Side-chain replacements in a minibinder against a LytR/AlgR family response regulator

The binder covered a patch of loops, strands and helices on a LytR/AlgR family response regulator transcription factor from Bacteroidales, of which the sequence used may represent one domain. All structures and binding effects described here came from a predictive model, and none was measured at the bench.

Target sequence: KEEREEENVPAETGVSSPEEEAILDRISVKDGSRIHLIHLEELLYIQASGDYVALFTTDGQYIKDQTMKYFESHLPVNLFIRIHRSCIVNSEQIMRVELFGKESYQVRLKTGVCLRASLTGYKLLKERLSL

Starting binder, 88 residues: GEEEEEKRQERLTNKIIDEVLERLAKEFPDIPEFQLEDIIAEMIEEMGIPGDPDYFEEEVEEVYDEVRYLLTEFPGFLEYFKYYILNN

Here is the predicted structure of the unmutated complex.
């Protein structure tokens, strides 16, 4: 069901250039017959799960039929870092970045949750957090 | 639309990674799966693998063959890969 005519700007809305016009300040999720709005300060991390993503917030977990690439492109890059193909983390929720064993890195959140970072994800963490 | 196509491509790319990882982990049990996964994901990007459902098996074989080749023919590839990624 697409009545996307009222917009009538070039067809790039929600399509081609994801950075500027599409930066989200909140995320809508279906909650039964309701739509719940997640504000970014509530969002702790996003984790891929099969064909959907799980949004872990201060108030609980929500599911959305969307990709990690979508959120990577539509969330503020200064605040949200894709640390793994399956994980985006809110950088303000990071307590520390630690070496796990000899070969891998993980992010420990203020909540105590530990999230693994890929090697590329760790590179992004270094760049964004000035480590 | 284009959004649905991007969803299919990301999900298929993840399946390619999983399939290649399963095979390489059996063949190279001494390499931590995290390292294998990192290498596979990077090679998919470098090779420009589109995640086309019509060519899933071919894309799996291409990625598998390339990573296996690097692991078997270049002693020290793991250290080089780590250094290259971390230092750009």
């Amino acid at each position: 069901k697409e009545e996307r005519e009222e917009e009538n700007v070039p067809a790039e809305t929600g399509v081609s250039s994801p950075e500027e016009e599409a930066i989200l300040d909140r995320i809508s999720v279906k909650d039964g017959s309701r739509i719940h709005l997640i504000h970014l300060e509530e969002l702790l991390y996003i984790q891929a799960s099969g064909d959907y993503v799980a949004l872990f917030t201060t108030d609980g977990q929500y599911i959305k039929d969307q990709t990690m690439k979508y959120f990577e492109s539509h969330l503020p890059v200064n605040l949200f870092i894709r640390i793994h193909r399956s994980c985006i983390v809110n950088s303000e929720q990071i307590m520390r970045v630690e070496l796990f064993g000899k070969e891998s890195y993980q992010v420990r959140l203020k909540t105590g949750v530990c999230l693994r970072a890929s090697l590329t994800g760790y590179k992004l963490l270094k760049e964004r957090l000035s480590l | 639309g284009e959004e649905e196509e991007e969803k299919r491509q990301e999900r298929l790319t993840n399946k390619i990674i999983d399939e290649v990882l399963e095979r390489l982990a059996k063949e190279f049990p001494d390499i931590p799966e995290f390292q294998l996964e990192d290498i596979i994901a990077e090679m998919i990007e470098e090779m420009g693998i589109p995640g086309d459902p019509d060519y899933f098996e071919e894309e799996v074989e291409e990625v598998y063959d390339e990573v296996r080749y690097l692991l078997t023919e270049f002693p020290g590839f793991l250290e080089y890969f780590k250094y290259y990624i971390l230092n750009n």

Three binder helices formed the starting interface. The first ran along target D51, D65 to K69 and R85. The second met target H84, R85, E103, S104, R116, S118 and L119, and the fourth laid hydrophobic side chains against target L119, T120 and Y122. A script chose the replacements, all in the binder. Each candidate was built from, and compared with, the best design so far, termed the template.

Candidate E2K/R11L/L86K was far inferior by the score and could not be placed reliably on the target. Binder R11 had formed a salt bridge with target D65 and a hydrogen bond to the D51 backbone, neither of which a leucine side chain can make. Lysine at binder 86 put a charge where leucine had rested on target L119 and Y122. Either change seemed a likelier cause than E2K, at a position without stable contact.

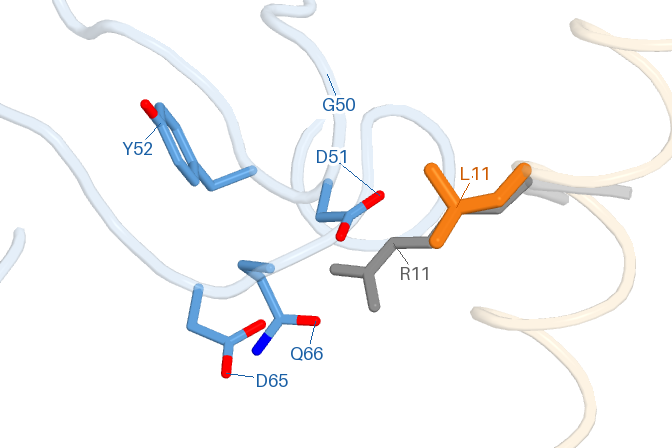
Binder R11L near target D51, D65 and Q66, with the old side chain gray, the new one orange and target residues blue. The close-ups each come from a single predicted structure, whose polar contacts are dashed; the discussion ignores those that don't recur across predictions.

Predicted affinity fell with E2Q/E6D/N88L. In the first helix, binder position 2 stayed clear of the target and position 6 still only grazed target T67. The terminal leucine settled against target L119 and K123, but binder Q35, D38 and F81 lost packing on target E103, S118 and L119, respectively. Despite some gains at binder E37 and D38, the rearranged interface was apparently a poor exchange.

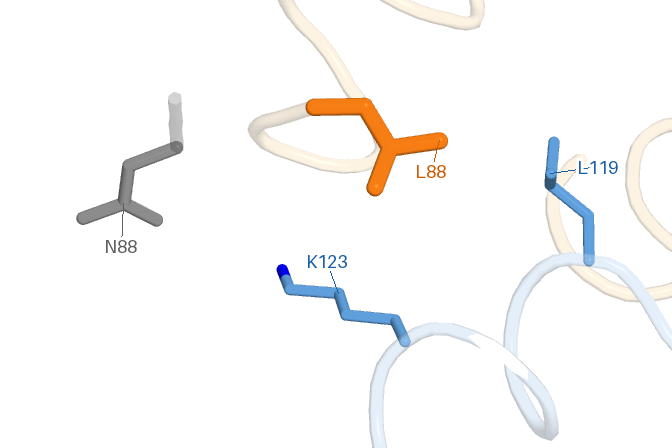
Binder N88L with target L119 and K123, the old binder superimposed on the new pose.

K7R/F34M/E37Q was predicted to be severely damaging, and no dependable binding mode emerged. Binder K7 had paired with target D65, F34 had lain against target S104 and R116, and E37 had bonded to target H84 and R85. Although conservative in appearance, the replacements enlarged a cationic group, removed an aromatic ring and neutralized a salt-bridge partner all at once, so their effects could not be separated.

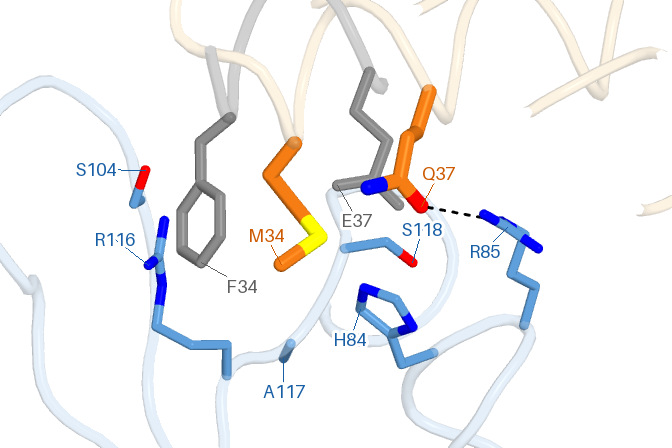
Binder F34M/E37Q among target H84, R85, S104 and R116.

The E3I/D38E/E42K candidate was inferior by the score. Isoleucine gave up the hydrogen bond from binder E3 to target Q66, and lysine lost the faint contact of binder E42 with target T120. The longer acid at binder 38 kept its bond to the target L119 backbone and added bonds to T120, yet left S118. Packing by binder Q35 and F81 also lapsed, which may have helped offset the new bonds.

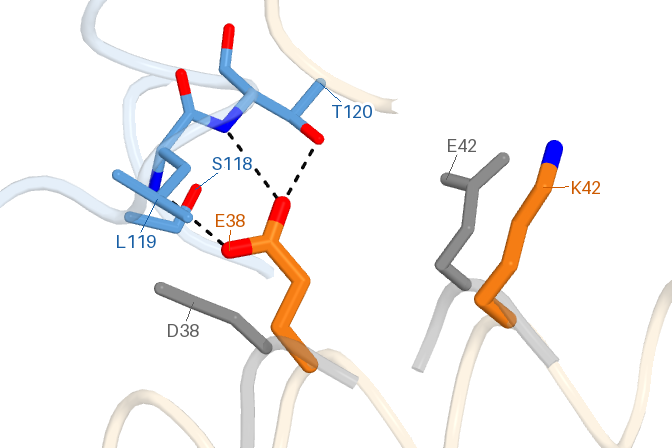
Binder D38E/E42K beside target S118, L119 and T120.

With K7R/Q35Y/I85Y, predicted affinity dropped steeply and the binder's placement became uncertain. Binder K7 had fitted against target D65, Q66 and T67, Q35 had hydrogen-bonded to target E103, and I85 had nestled against target L119 and T120. Each new side chain was larger, making crowding a plausible explanation.

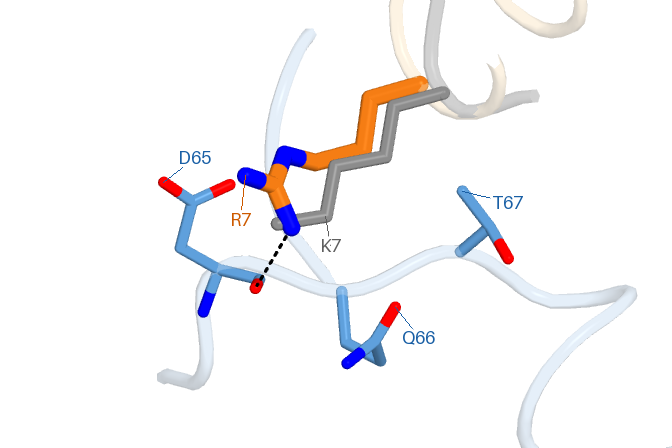
Binder K7R alongside target D65, Q66 and T67.

R11V/D18F/Q35F proved far inferior by the score, without a credible docked structure. Hydrophobic groups displaced the polar binder side chains that had engaged target D65, R85 and E103, respectively. Valine and phenylalanine offer neither charge nor side-chain hydrogen bonds, and probably suited these charged partners poorly.

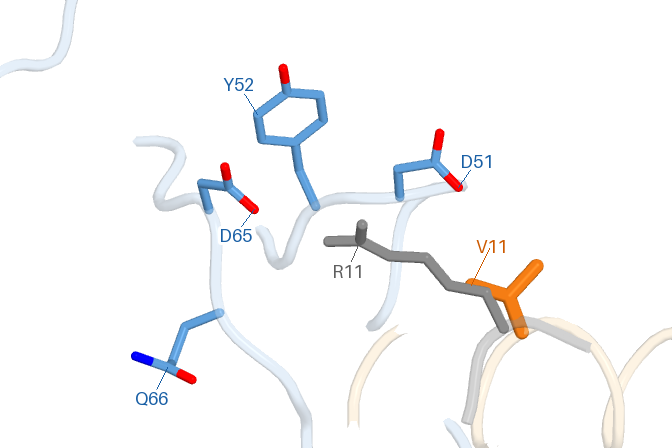
Binder R11V near target D51, Y52, D65 and Q66.

A large fall in predicted affinity followed D18M/F81Y/I85A, for which the model found no trustworthy arrangement. Methionine could not continue the salt bridge between binder D18 and target R85. In the fourth helix, binder 81 acquired a hydroxyl and binder 85 lost most of its side chain, and both had lain against target L119. Poorer coverage of that leucine may have compounded the lost charge pair.

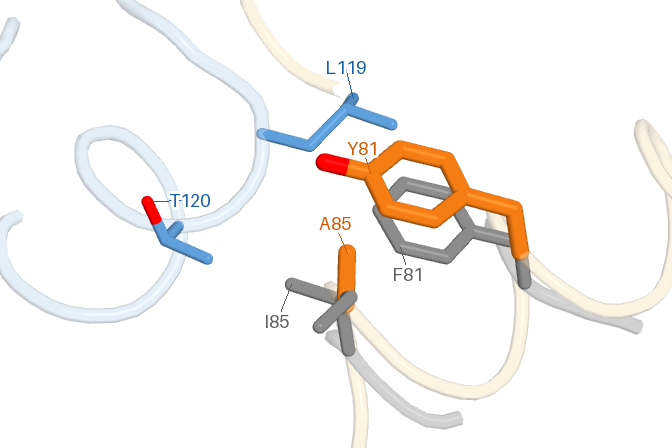
Binder I85A/F81Y next to target L119 and T120.

E5R/A41M/E42Y was predicted to be damaging. Methionine at binder 41 newly reached target R85, while positions 5 and 42 held no lasting contact, the latter having formerly brushed target T120. Binder E10 also gained interactions, including a salt bridge with target R82. These mostly added contacts did not explain the decline.

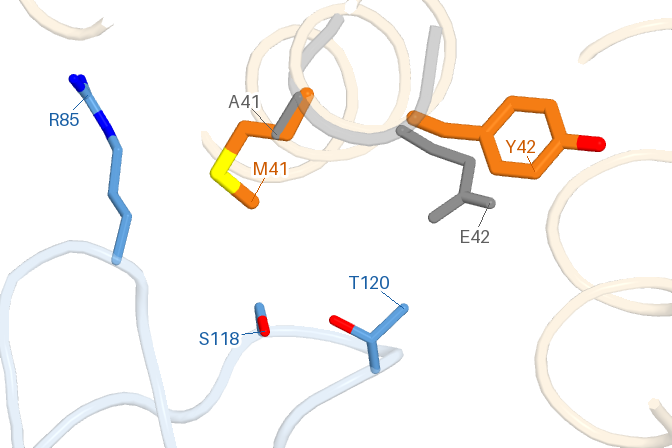
Binder A41M/E42Y with target R85, S118 and T120.

The single replacement D52L was predicted to be advantageous and became the template. Neither aspartate nor leucine at this binder loop position engaged the target, and the only new contact was between binder F34 and target E103. The benefit was presumably indirect, perhaps through loop conformation or reduced negative charge on a very acidic binder.

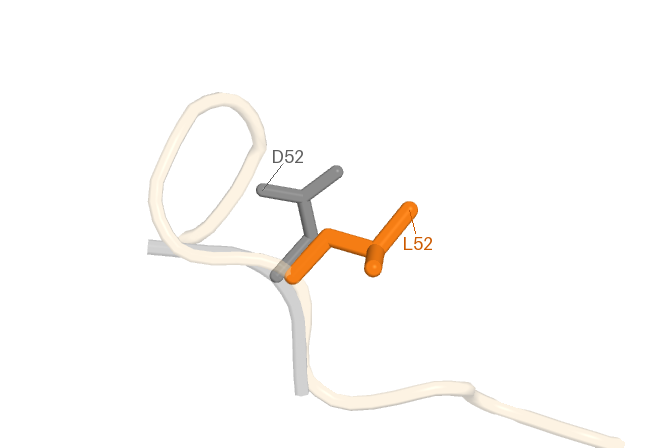
Binder D52L, with no target residue near enough to be drawn.

Predicted affinity rose with P32S/E33K/F34Y, and all three replacements were carried forward. Tyrosine preserved the ring contact of binder 34 with target S104 and R116, though not with E103, which the new binder S32 now lightly touched. Binder K33 made no stable contact, and K7 gained packing on target D65. A hydroxylated ring may suit these polar surroundings, but its contribution was not isolated.

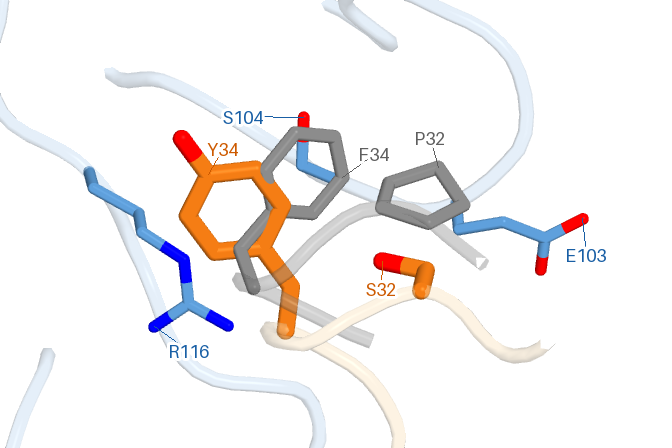
Binder F34Y/P32S facing target E103, S104 and R116.

Y34Q/E42R/N88L was markedly inferior by the score. Glutamine at binder 34 hydrogen-bonded to the backbone of target Y105 and A117 but no longer lay against R116. Arginine at binder 42 lost the slight contact with target T120, and binder 88 traded a backbone hydrogen bond to target K123 for packing on L119. Binder K82 and I85 lost contact with target L119 and T120, respectively, suggesting that the fourth helix sat less well.

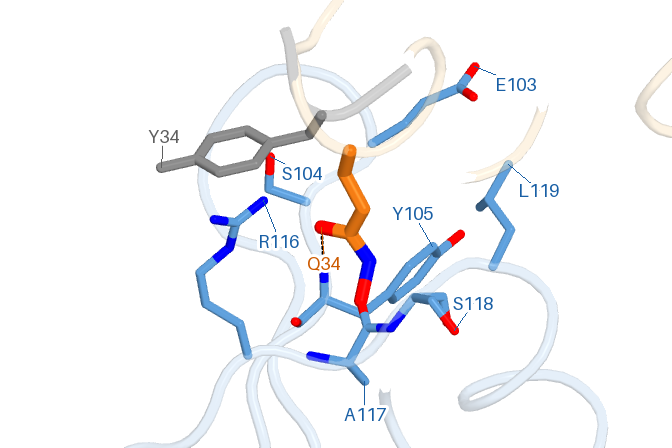
Binder Y34Q among target S104, Y105, R116 and A117.

On its own, E37Y lowered predicted affinity sharply. The binder glutamate had hydrogen-bonded to target H84 and, in this template, formed salt bridges with target R85 and R116, whereas tyrosine merely leaned on H84. The salt bridge from binder D18 to target R85 disappeared as well, and new polar contacts from binder R11, T13 and Y34 did not compensate. This basic cluster appeared to require a carboxylate.

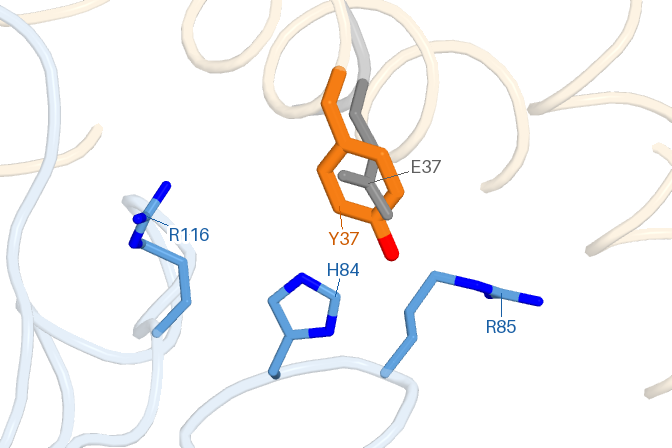
Binder E37Y with target H84, R85 and R116.

The model judged E10Q/S32N/L86S highly damaging and left the complex poorly defined. Binder E10 had hydrogen-bonded to the backbone of target M68 and K69, where a charged acceptor probably serves better than an amide. Serine at binder 86 withdrew hydrophobic cover from target L119 and Y122. The change at binder 32 affected only a marginal contact with target E103.

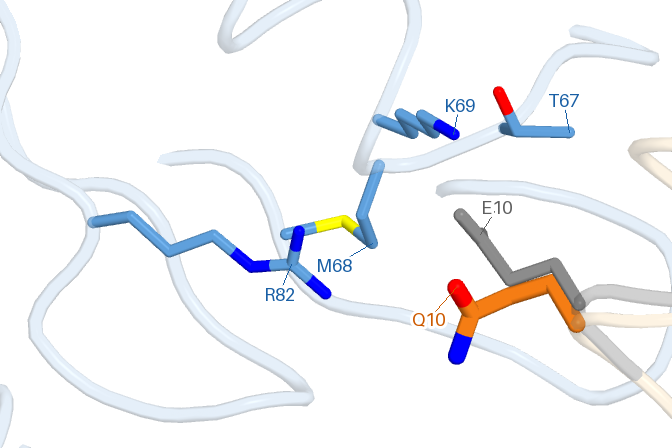
Binder E10Q beside target T67, M68, K69 and R82.

For K7Y/E10T/I85Y, predicted affinity fell heavily and no convincing orientation was found. Binder K7 and E10, a helical turn apart, had held the target backbone along the D65 to K69 segment. Both lost their charge, and threonine may also have lacked the reach. Tyrosine at binder 85 again brought bulk to the contact with target L119 and T120.

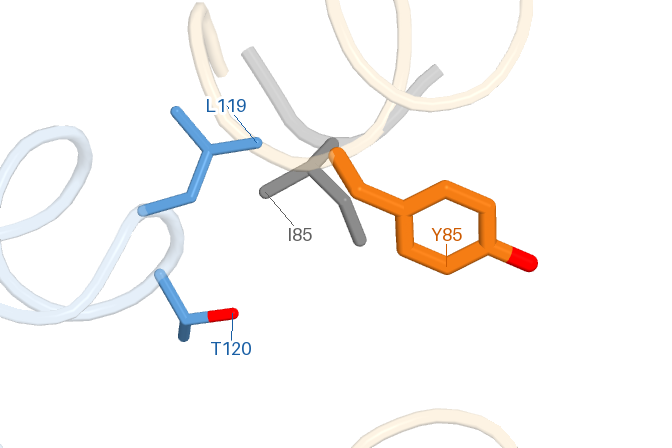
Binder I85Y near target L119 and T120, the candidate superimposed on the earlier design's pose.

D18L alone was inferior by the score. The salt bridge from the binder aspartate to target R85 vanished, and leucine found no substitute contact. Since the rest of the interface persisted, this charge pair seemed useful but less critical than the acid at binder 37.

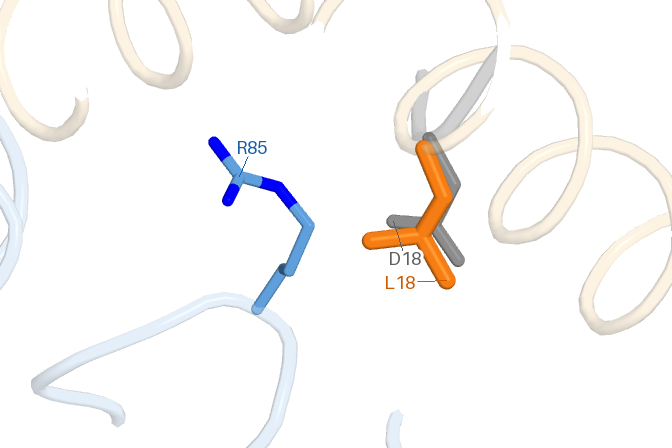
Binder D18L opposite target R85.

K7E/D38E/L86K was predicted to be strongly damaging, with no reliable fit to the target. Charge reversal at binder 7 would have set an acid against target D65, turning attraction into likely repulsion. The candidate also lengthened binder D38, which had bonded to the target L119 backbone, and charged the hydrophobic contact of binder 86 with target L119 and Y122.

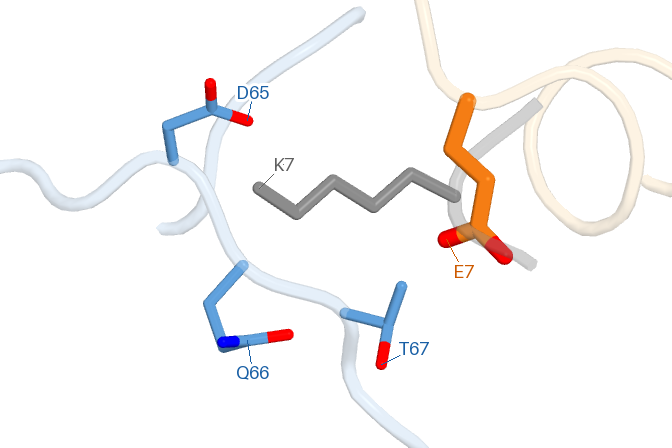
Binder K7E near target D65, Q66 and T67, the candidate superimposed on the earlier design's pose.

Q9E/A41T/P50K was superior by the score and was adopted as the template. Threonine at binder 41 came just within reach of target R85, which alanine had not steadily contacted. Binder positions 9 and 50 stayed off the interface. So small a contact change did not account for the gain, and no one replacement could be credited.

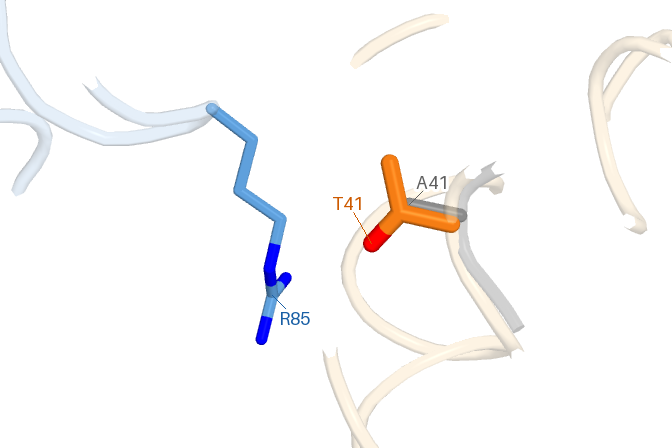
Binder A41T next to target R85.

E66V was predicted to be tolerated, scoring about level with the template, and was not kept. Neither glutamate nor valine at this position in the binder's third helix engaged the target, consistent with the lack of effect.

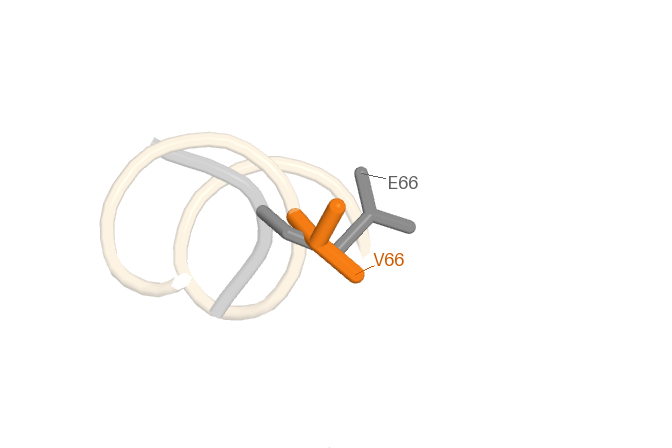
Binder E66V, with no target residue close enough to be shown.

The best design combined D52L, P32S/E33K/F34Y and Q9E/A41T/P50K. It was far superior to the start by the score, and its interface was predicted with confidence.

Final binder: GEEEEEKREERLTNKIIDEVLERLAKEFPDISKYQLEDIITEMIEEMGIKGLPDYFEEEVEEVYDEVRYLLTEFPGFLEYFKYYILNN

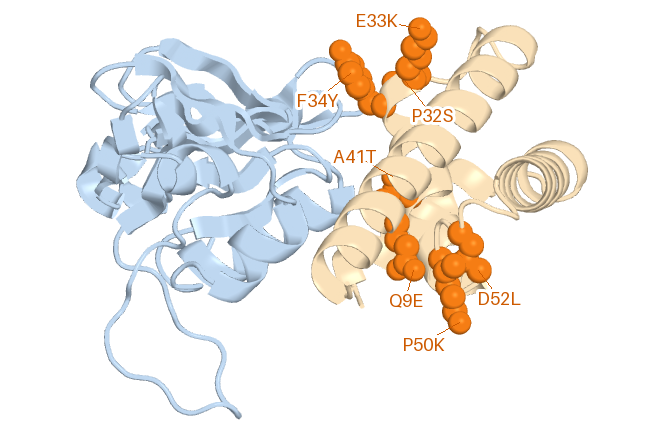
The whole final complex, with the target pale blue, the binder pale orange and side chains differing from the start as orange spheres.

Overall, the predictions favored acids facing the target's basic cluster: glutamate at binder 37 against target H84 and R85 above all, and aspartate at binder 18 against target R85. Both were supported by single replacements. Evidence for the other positions came from combined replacements and was less certain. It favored binder K7 and R11 against target D65, E10 against the backbone of target M68 and K69, Q35 against target E103, and the short acid D38 at the target L119 backbone. An aromatic ring at binder 34 suited target S104 and R116, while hydrophobic binder F81, I85 and L86 covered target L119 and its neighbors T120 and Y122.

The predictions disfavored hydrophobic substitutes for charge pairs, polar residues at binder 86 and large size changes at binder 85, and extra contacts were no guarantee of a higher predicted affinity. The favored route was to preserve the central contacts, including the ring at binder 34, and vary the rim and the binder's loops.